# Mutating a minibinder against a Micrococcaceae glycosyltransferase

The target was a glycosyltransferase from Micrococcaceae.

Target sequence: MNERLDLSLLEALQASGTQLLVIGPRTERDLETGKRLDAFLAANNVSWLGKLPYSDMQAHLGSARVGLTPYRDTPFNRAAFPLKTLDYLASGLPVVATDLPSVRWLDTDLVSISTGPSQFVEQVKQILQADPHAYPPARYRDFAKRHTWDERAAQLIRNIEGISEHANHTH

Starting binder sequence: RRLYLVLYFHDDDYFVIVENTETGSFFFAEFDDEESAKAFLEFVLRYLRRRYGSSGDFEAYYFFRER

Predicted starting complex, target first:
Amino acid sequence: MNERLDLSLLEALQASGTQLLVIGPRTERDLETGKRLDAFLAANNVSWLGKLPYSDMQAHLGSARVGLTPYRDTPFNRAAFPLKTLDYLASGLPVVATDLPSVRWLDTDLVSISTGPSQFVEQVKQILQADPHAYPPARYRDFAKRHTWDERAAQLIRNIEGISEHANHTH
Amino acid sequence: RRLYLVLYFHDDDYFVIVENTETGSFFFAEFDDEESAKAFLEFVLRYLRRRYGSSGDFEAYYFFRER
Repeated sequence: MNERLDLSLLEALQASGTQLLVIGPRTERDLETGKRLDAFLAANNVSWLGKLPYSDMQAHLGSARVGLTPYRDTPFNRAAFPLKTLDYLASGLPVVATDLPSVRWLDTDLVSISTGPSQFVEQVKQILQADPHAYPPARYRDFAKRHTWDERAAQLIRNIEGISEHANHTH
Repeated sequence: RRLYLVLYFHDDDYFVIVENTETGSFFFAEFDDEESAKAFLEFVLRYLRRRYGSSGDFEAYYFFRER
């Protein structure tokens, strides 16, 4: 958790009463970000478990209904590789994500794309209120098996080269 | 032109950055631990070596955290 997160989305979810499980260390440097995270993590509907070994994290993901990747829309985050999104899908979870190029690039309806706090909360609640059988874990895991992070990383490397190739090839 | 890889450590932030130095286009991946970041970096280096051989069409760097 750090300045890459859109705290407005997390705060809107917390305020809606959604039960939130947060796994991972805090690495923010900004004092104002730290104050907002302090308040968010102290809420009675937020459980912060800190950094966990992968096996312990996977056990907790087995009780989750939806994975969240609420990153800010910044020039830096637009370059992010979607590791967390792919990890959630591999765990059999539907994902609600911020509208970023890397998420659009996955090109799947298994990831719901949000454009603001109201839509973010609405999409999360829609998944939580639906029949769990509408979101069968095998569908998400099967997508992740076909779209491994190494295959996606190779594609992004080729995309970066394609910009260079245009400079070399067109003339 | 060369793609640079940078492993950047900053108070438990582990990044692998891949940049085309000719255009400045890049992507990055953030990890919670050093071991995962190194595994991703190893994959990128292996992929680039297969694609470009040992010609030095790319450079990769490790950066240790400094305060």

All structures and binding effects described here came from computation rather than measurement.

## Round 1

The first mutation was A39F, in the binder's helix, where Ala39 only grazed target Trp149. When it was introduced, predicted binding improved, and the mutation was kept. Phe39 packed against Trp149, probably because its ring spanned a gap that a methyl group could not. The binder also shifted, bringing its Val18 against target Leu156 and Ile157.

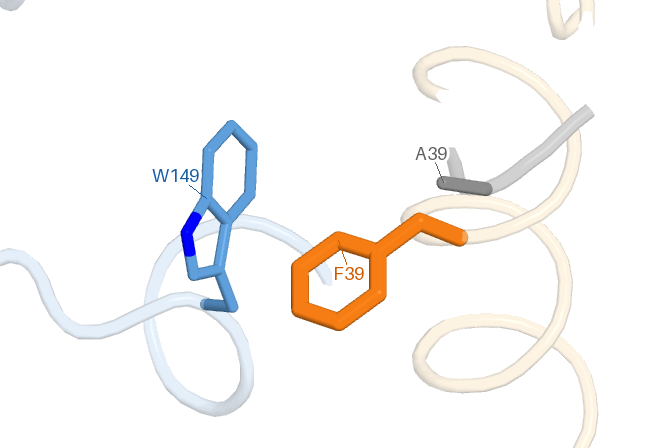
A39F beside target Trp149, with the old side chain in gray, the new one in orange and the target in blue. Here and below, any dashes link polar atoms that lie close in one sampled model; the text counts only contacts that most of the models share.

## Round 2

F27Q/F31L changed third-strand Phe27, which touched target Ala79, Asn159, Ile160 and Ile163, and loop residue Phe31, which touched target Leu83. The model suggested that the pair enhanced recognition of the target, and both were carried forward. Gln27 lay against target Leu156 and Ile160 and hydrogen-bonded to Asn159, while Leu31 kept the Leu83 contact. That bond, impossible for a phenyl ring, may have helped, although neither mutation was tested alone.

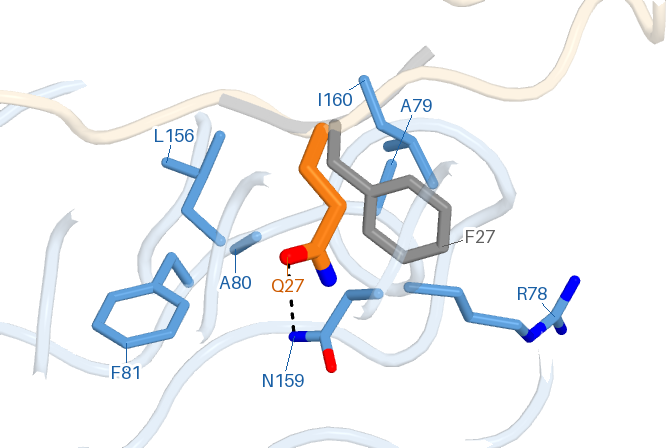
F27Q among target residues including Ala79, Leu156, Asn159 and Ile160.

## Round 3

F43K replaced a helix residue resting on target Trp149 and Asp150. It was expected to leave affinity intact and was not adopted. Lys43 gave up Trp149 and formed a salt bridge with Asp150, while binder Arg46 lost its own, so one ion pair apparently just replaced another.

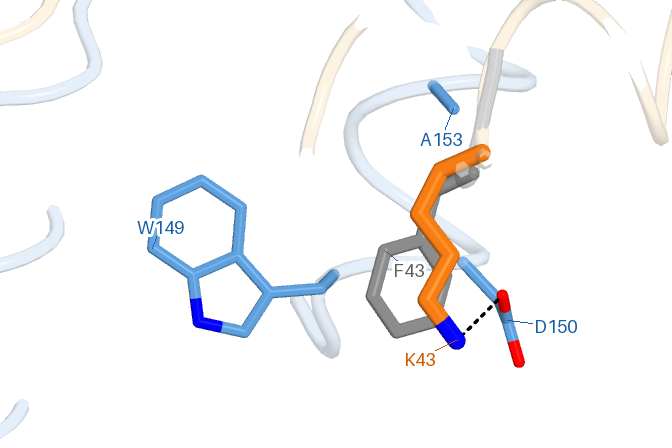
F43K beside target Trp149, Asp150 and Ala153.

## Round 4

F26D put an acid in the third strand, where Phe26 leaned on target Ala79. As modeled, it appeared to leave binding unaffected and was set aside. Asp26 only brushed target Ala79 and Ile160, suggesting that the ring had contributed little.

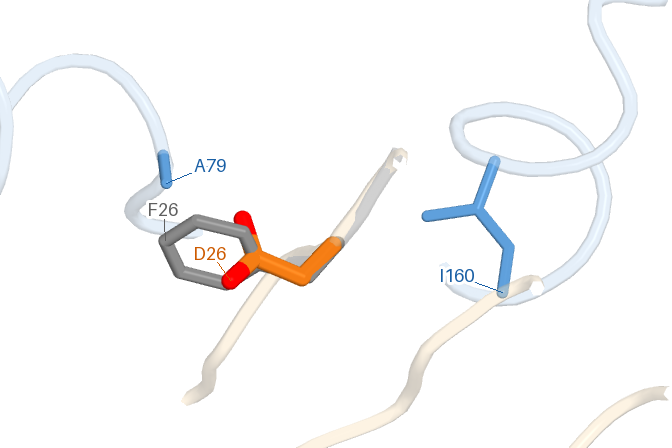
F26D near target Ala79 and Ile160.

## Round 5

Before E19N/A29G/R46A, binder Glu19 grazed target Ile160, Ala29 sat against target Leu83, and Arg46 paired with target Asp150. Applied together, the mutations yielded a far looser predicted binder and were dropped. No reliable bound arrangement emerged, so contacts could not explain the loss. Glycine may have destabilized the third strand, but its effect was not isolated.

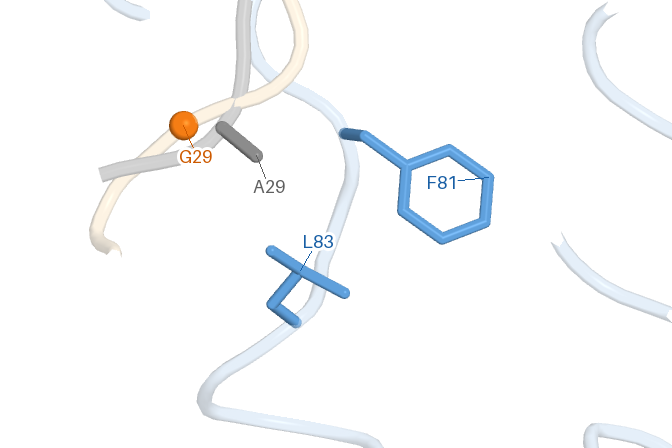
A29G with target Phe81 and Leu83.

## Round 6

F28I altered a third-strand residue that touched target Arg4, Phe76, Asn77, Ala79 and Ala80 and made backbone hydrogen bonds with Ala79 and Phe81. When it was introduced, predicted binding was essentially unchanged, and the best design so far stood. Ile28 retained the Phe76 and Ala79 contacts and the backbone bonds, so strand pairing plausibly mattered more than the ring.

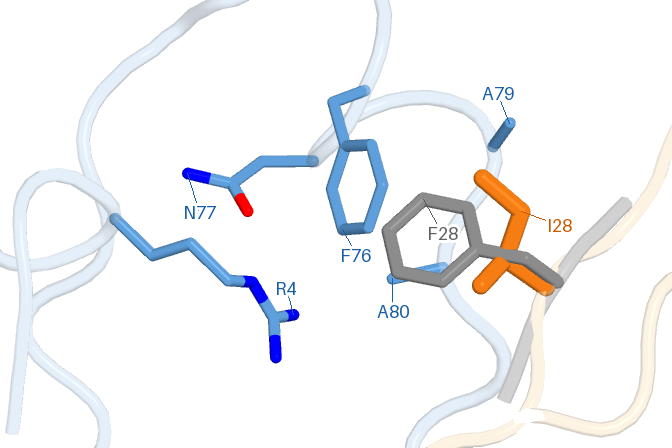
F28I with target Arg4, Phe76, Asn77, Ala79 and Ala80.

## Round 7

R1M/D13S/R46A removed three binder charges. Arg1 skimmed target Glu161, Asp13 bonded to target Asn2, Thr27 and Arg29, and Arg46 paired with target Asp150. The model suggested no effect on recognition, and the set was not kept. None of the replacements held a steady contact, but binder Asp11 reached target Thr27 and binder Asp12 reached target Pro25 and Lys51, perhaps compensating. R46A alone thus seemed an unlikely cause of the loss in round 5.

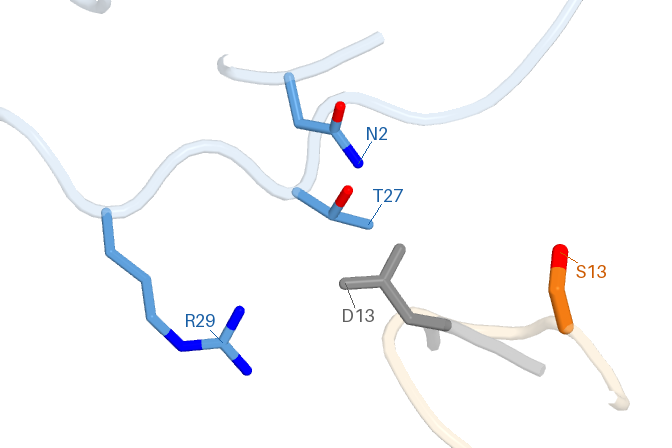
D13S near target Asn2, Thr27 and Arg29.

## Round 8

R67Q changed the binder's C-terminal residue, which had no lasting target contact. It was expected to leave affinity intact, and Arg67 stayed. Gln67 scarcely reached target Arg29, consistent with a peripheral position.

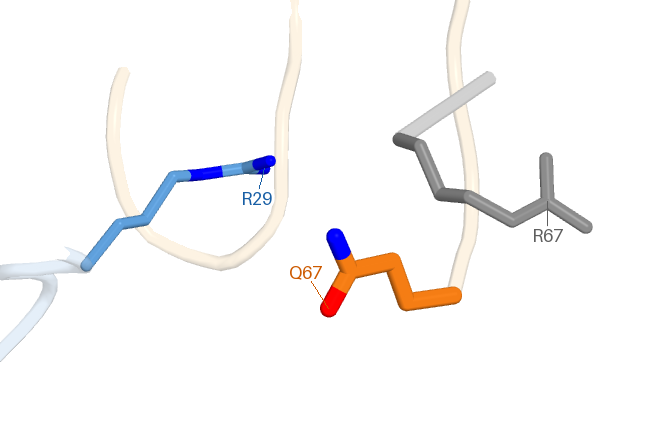
R67Q near target Arg29, with the old binder laid onto the new pose.

## Round 9

F43K/R67Q combined mutations at Phe43, which lay on target Trp149 and Asp150, and at the unengaged Arg67. The modeled pair appeared to leave binding unaffected and was set aside. Lys43 again traded Trp149 packing for a salt bridge to Asp150, apparently an even exchange, and Gln67 found no steady partner.

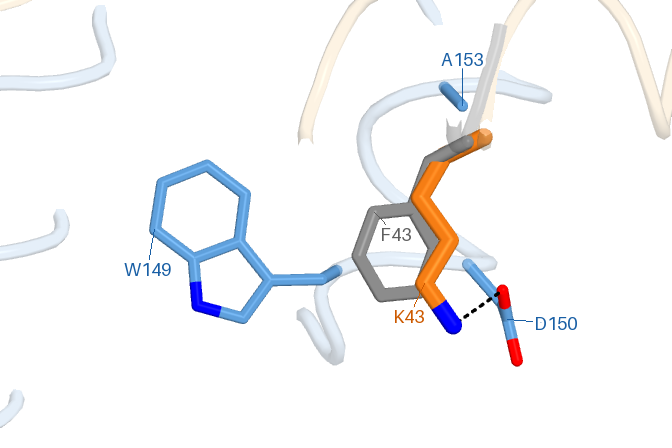
F43K with target Trp149, Asp150 and Ala153.

## Round 10

Y4K/V44I/R51K changed Tyr4, which had no steady target contact, and two helix residues: Val44, against target Ala153 and Ile157, and Arg51, just within reach of target Glu161. The set yielded a tighter predicted binder and became the best design so far. Ile44 kept valine's partners, binder Lys51 formed a salt bridge with Glu161, and Lys4 stayed unengaged. Binder Asp12 also paired with the target's own Lys51. Fuller hydrophobic packing and the new ion pairs may each have contributed.

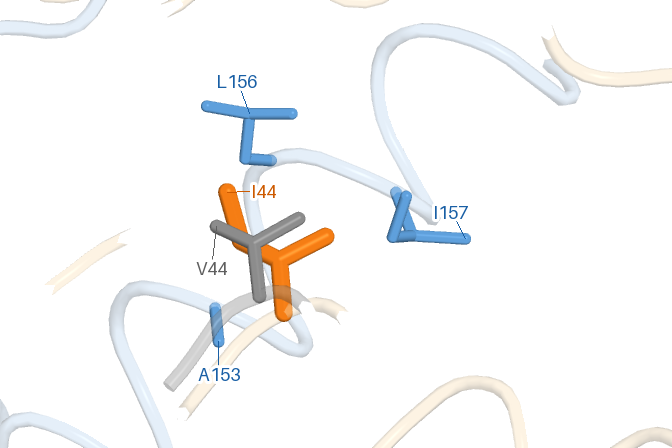
V44I beside target Ala153, Leu156 and Ile157.

## Round 11

Q27I/R46W/K51E replaced Gln27, which hydrogen-bonded to target Asn159 and the Ala79 backbone, and binder Arg46 and Lys51, which paired with target Asp150 and Glu161. When these were introduced, predicted binding was greatly weakened, and they were discarded. Ile27 found hydrophobic partners, including target Phe81 and Trp105, but the hydrogen bonds and both salt bridges vanished. Those losses, along with an acid placed near Glu161, probably outweighed the added packing.

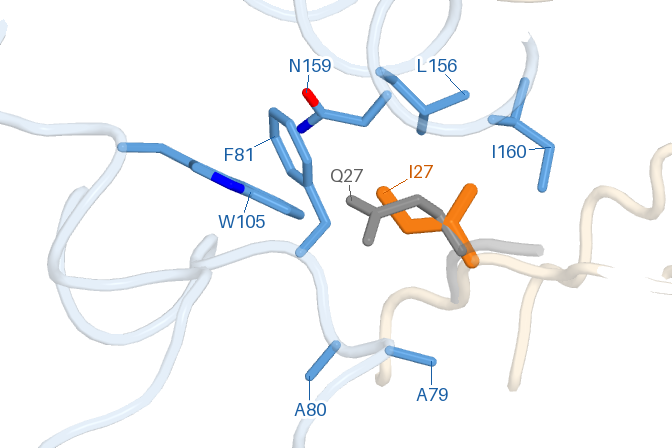
Q27I among target residues including Ala79, Phe81, Trp105 and Asn159.

## Round 12

D13N/F26A/F40Y involved Asp13, bonded to target Asn2 and Thr27; Phe26, on target Ala79; and helix residue Phe40, nestled among target Leu83, Trp149, Arg152, Ala153 and Leu156. The model suggested that recognition was unaffected, and the set was not adopted. Asn13 kept the hydrogen bonds, Ala26 made only glancing contact, and Tyr40 preserved the packing while bonding to the Arg152 backbone. The site evidently accepted either aromatic ring.

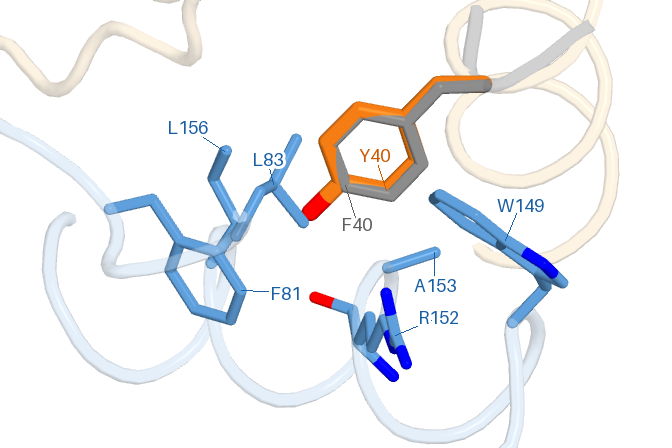
F40Y with target Phe81, Leu83, Trp149, Arg152, Ala153 and Leu156.

## Round 13

F26W/F28L/F40I exchanged three binder rings: Phe26 on target Ala79, Phe28 around target Phe76 and Ala80, and Phe40 between target Leu83 and the Trp149 helix. The combination was expected to lower affinity sharply and was dropped. Trp26 added contact with Phe76 and Leu28 kept the backbone pairing, but Ile40 touched only Trp149. Since positions 26 and 28 had tolerated other substitutions, poor filling at 40 was the likeliest cause, though unproven.

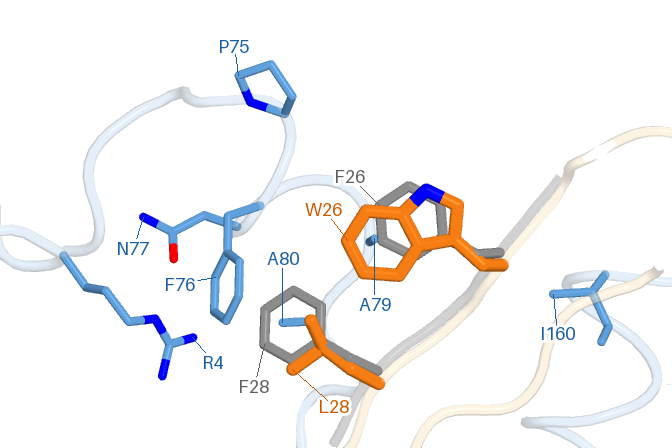
F28L and F26W near target residues including Phe76, Ala79 and Ala80.

## Round 14

E19Y/A29V/F40M changed the unengaged Glu19, along with Ala29 and Phe40, which shared target Leu83. As modeled, the set appeared to impair binding severely and was rejected. Tyr19 brushed target Ile160, Val29 touched target Phe81 and Leu83, and Met40 retained only target Trp149. This again pointed to the missing ring, although positions 19 and 29 had also both changed in the large loss of round 5.

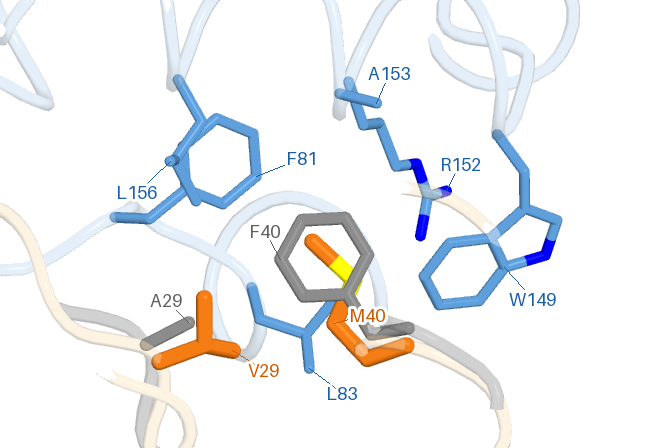
F40M and A29V with target residues including Phe81, Leu83 and Trp149.

## Round 15

L3H/R46K altered first-strand Leu3, which skimmed target Ile157, Ile160 and Glu161, and Arg46, the partner of target Asp150. It yielded a binder predicted to match the best design so far and was not kept. Lys46 preserved the salt bridge, but the pose shifted, leaving His3 grazing target Arg65. New packing elsewhere may have offset lost bonds to target Arg29.

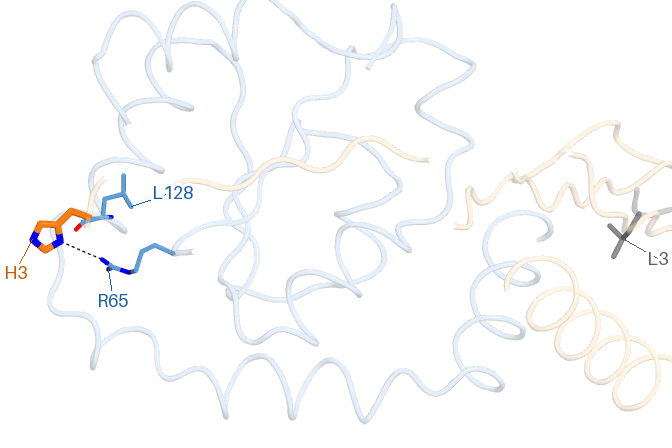
L3H with target Arg65 and Leu128, the old binder laid onto the new pose.

## Round 16

L3F/E22N/F28I changed the loosely engaged Leu3, loop residue Glu22, which lacked a steady partner, and Phe28, beside target Phe76. When the set was introduced, predicted binding improved, and all three were carried forward. Phe3 packed against target Ile157 and Ile160, binder Asn20 regained a hydrogen bond to the Ile160 backbone, and Ile28 maintained the strand pairing. F28I had been neutral in an earlier background, making Phe3 a plausible but unisolated contributor.

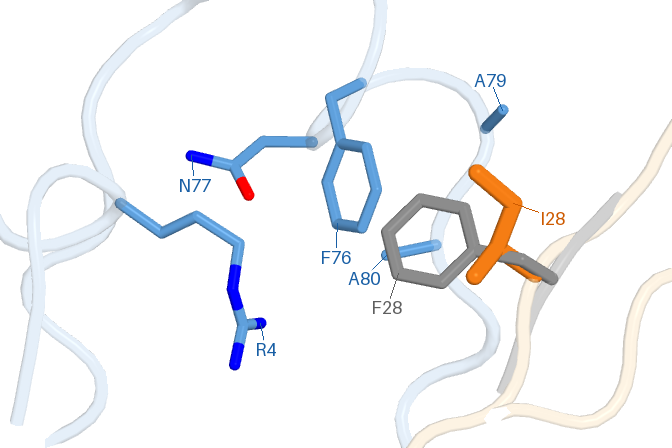
F28I beside target Arg4, Phe76, Asn77, Ala79 and Ala80.

## Round 17

S25L/F26V/S36T changed Ser25, on target Ile160; Phe26, on target Ala79; and Ser36, an unengaged helix residue. The model suggested no change in recognition, and the set was left behind. Leu25 stayed on Ile160, Val26 made little contact, and Thr36 reached target Trp149. Lost contacts with target Pro25 and Thr27 perhaps canceled any gain.

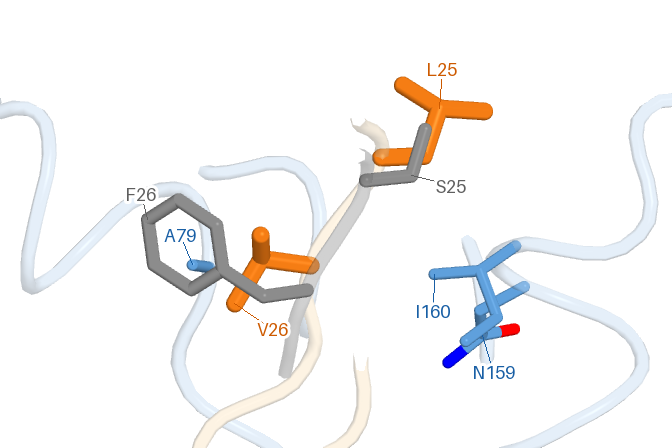
S25L and F26V near target Ala79, Asn159 and Ile160.

## Round 18

Y14L replaced a second-strand residue that only brushed target Lys51. It was expected to lower affinity, so Tyr14 stayed. Leu14 had no steady contact, and neighboring Asp13 stopped packing against target Thr27. These small changes hardly explained the loss, though tyrosine may have supported the local fold.

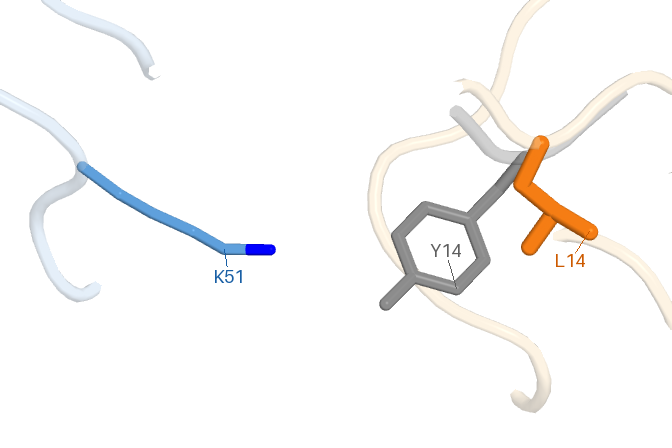
Y14L near target Lys51.

## What this target wants from a binder

The best design overall came from round 16. It carried L3F/Y4K/E22N/F27Q/F28I/F31L/A39F/V44I/R51K and was predicted to bind far better than the starting design.

Final binder sequence: RRFKLVLYFHDDDYFVIVENTNTGSFQIAELDDEESAKFFLEFILRYLRRKYGSSGDFEAYYFFRER

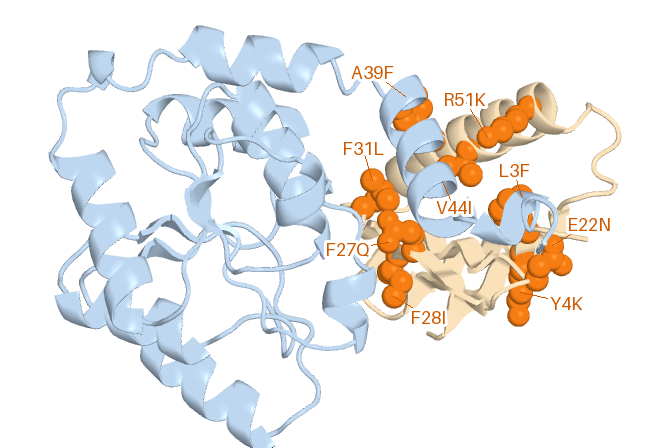
The final complex, with the target in pale blue, the binder in pale orange and mutated side chains as orange spheres.

The predictions favored hydrophobic coverage of the target helix from Trp149 to Ile160, using aromatic rings at binder positions 3, 39 and 40 and a branched aliphatic residue at 44. Only the gain from Phe39 was isolated. They also favored a third strand paired with the backbone of target Ala79 and Phe81, with phenylalanine or isoleucine at binder position 28. Around this core, the preferred binder offered Gln27 to target Asn159, Lys51 to target Glu161, and a seemingly dispensable positive charge at 46 to target Asp150.

Binder positions 13, 26, 43 and 67 tolerated change. The predictions argued against leucine at 14 and, less certainly because the mutations came in groups, against losing the ring at 40, replacing Glu19 and Ala29, or combining a hydrophobic residue at 27 with tryptophan at 46 and an acid at 51.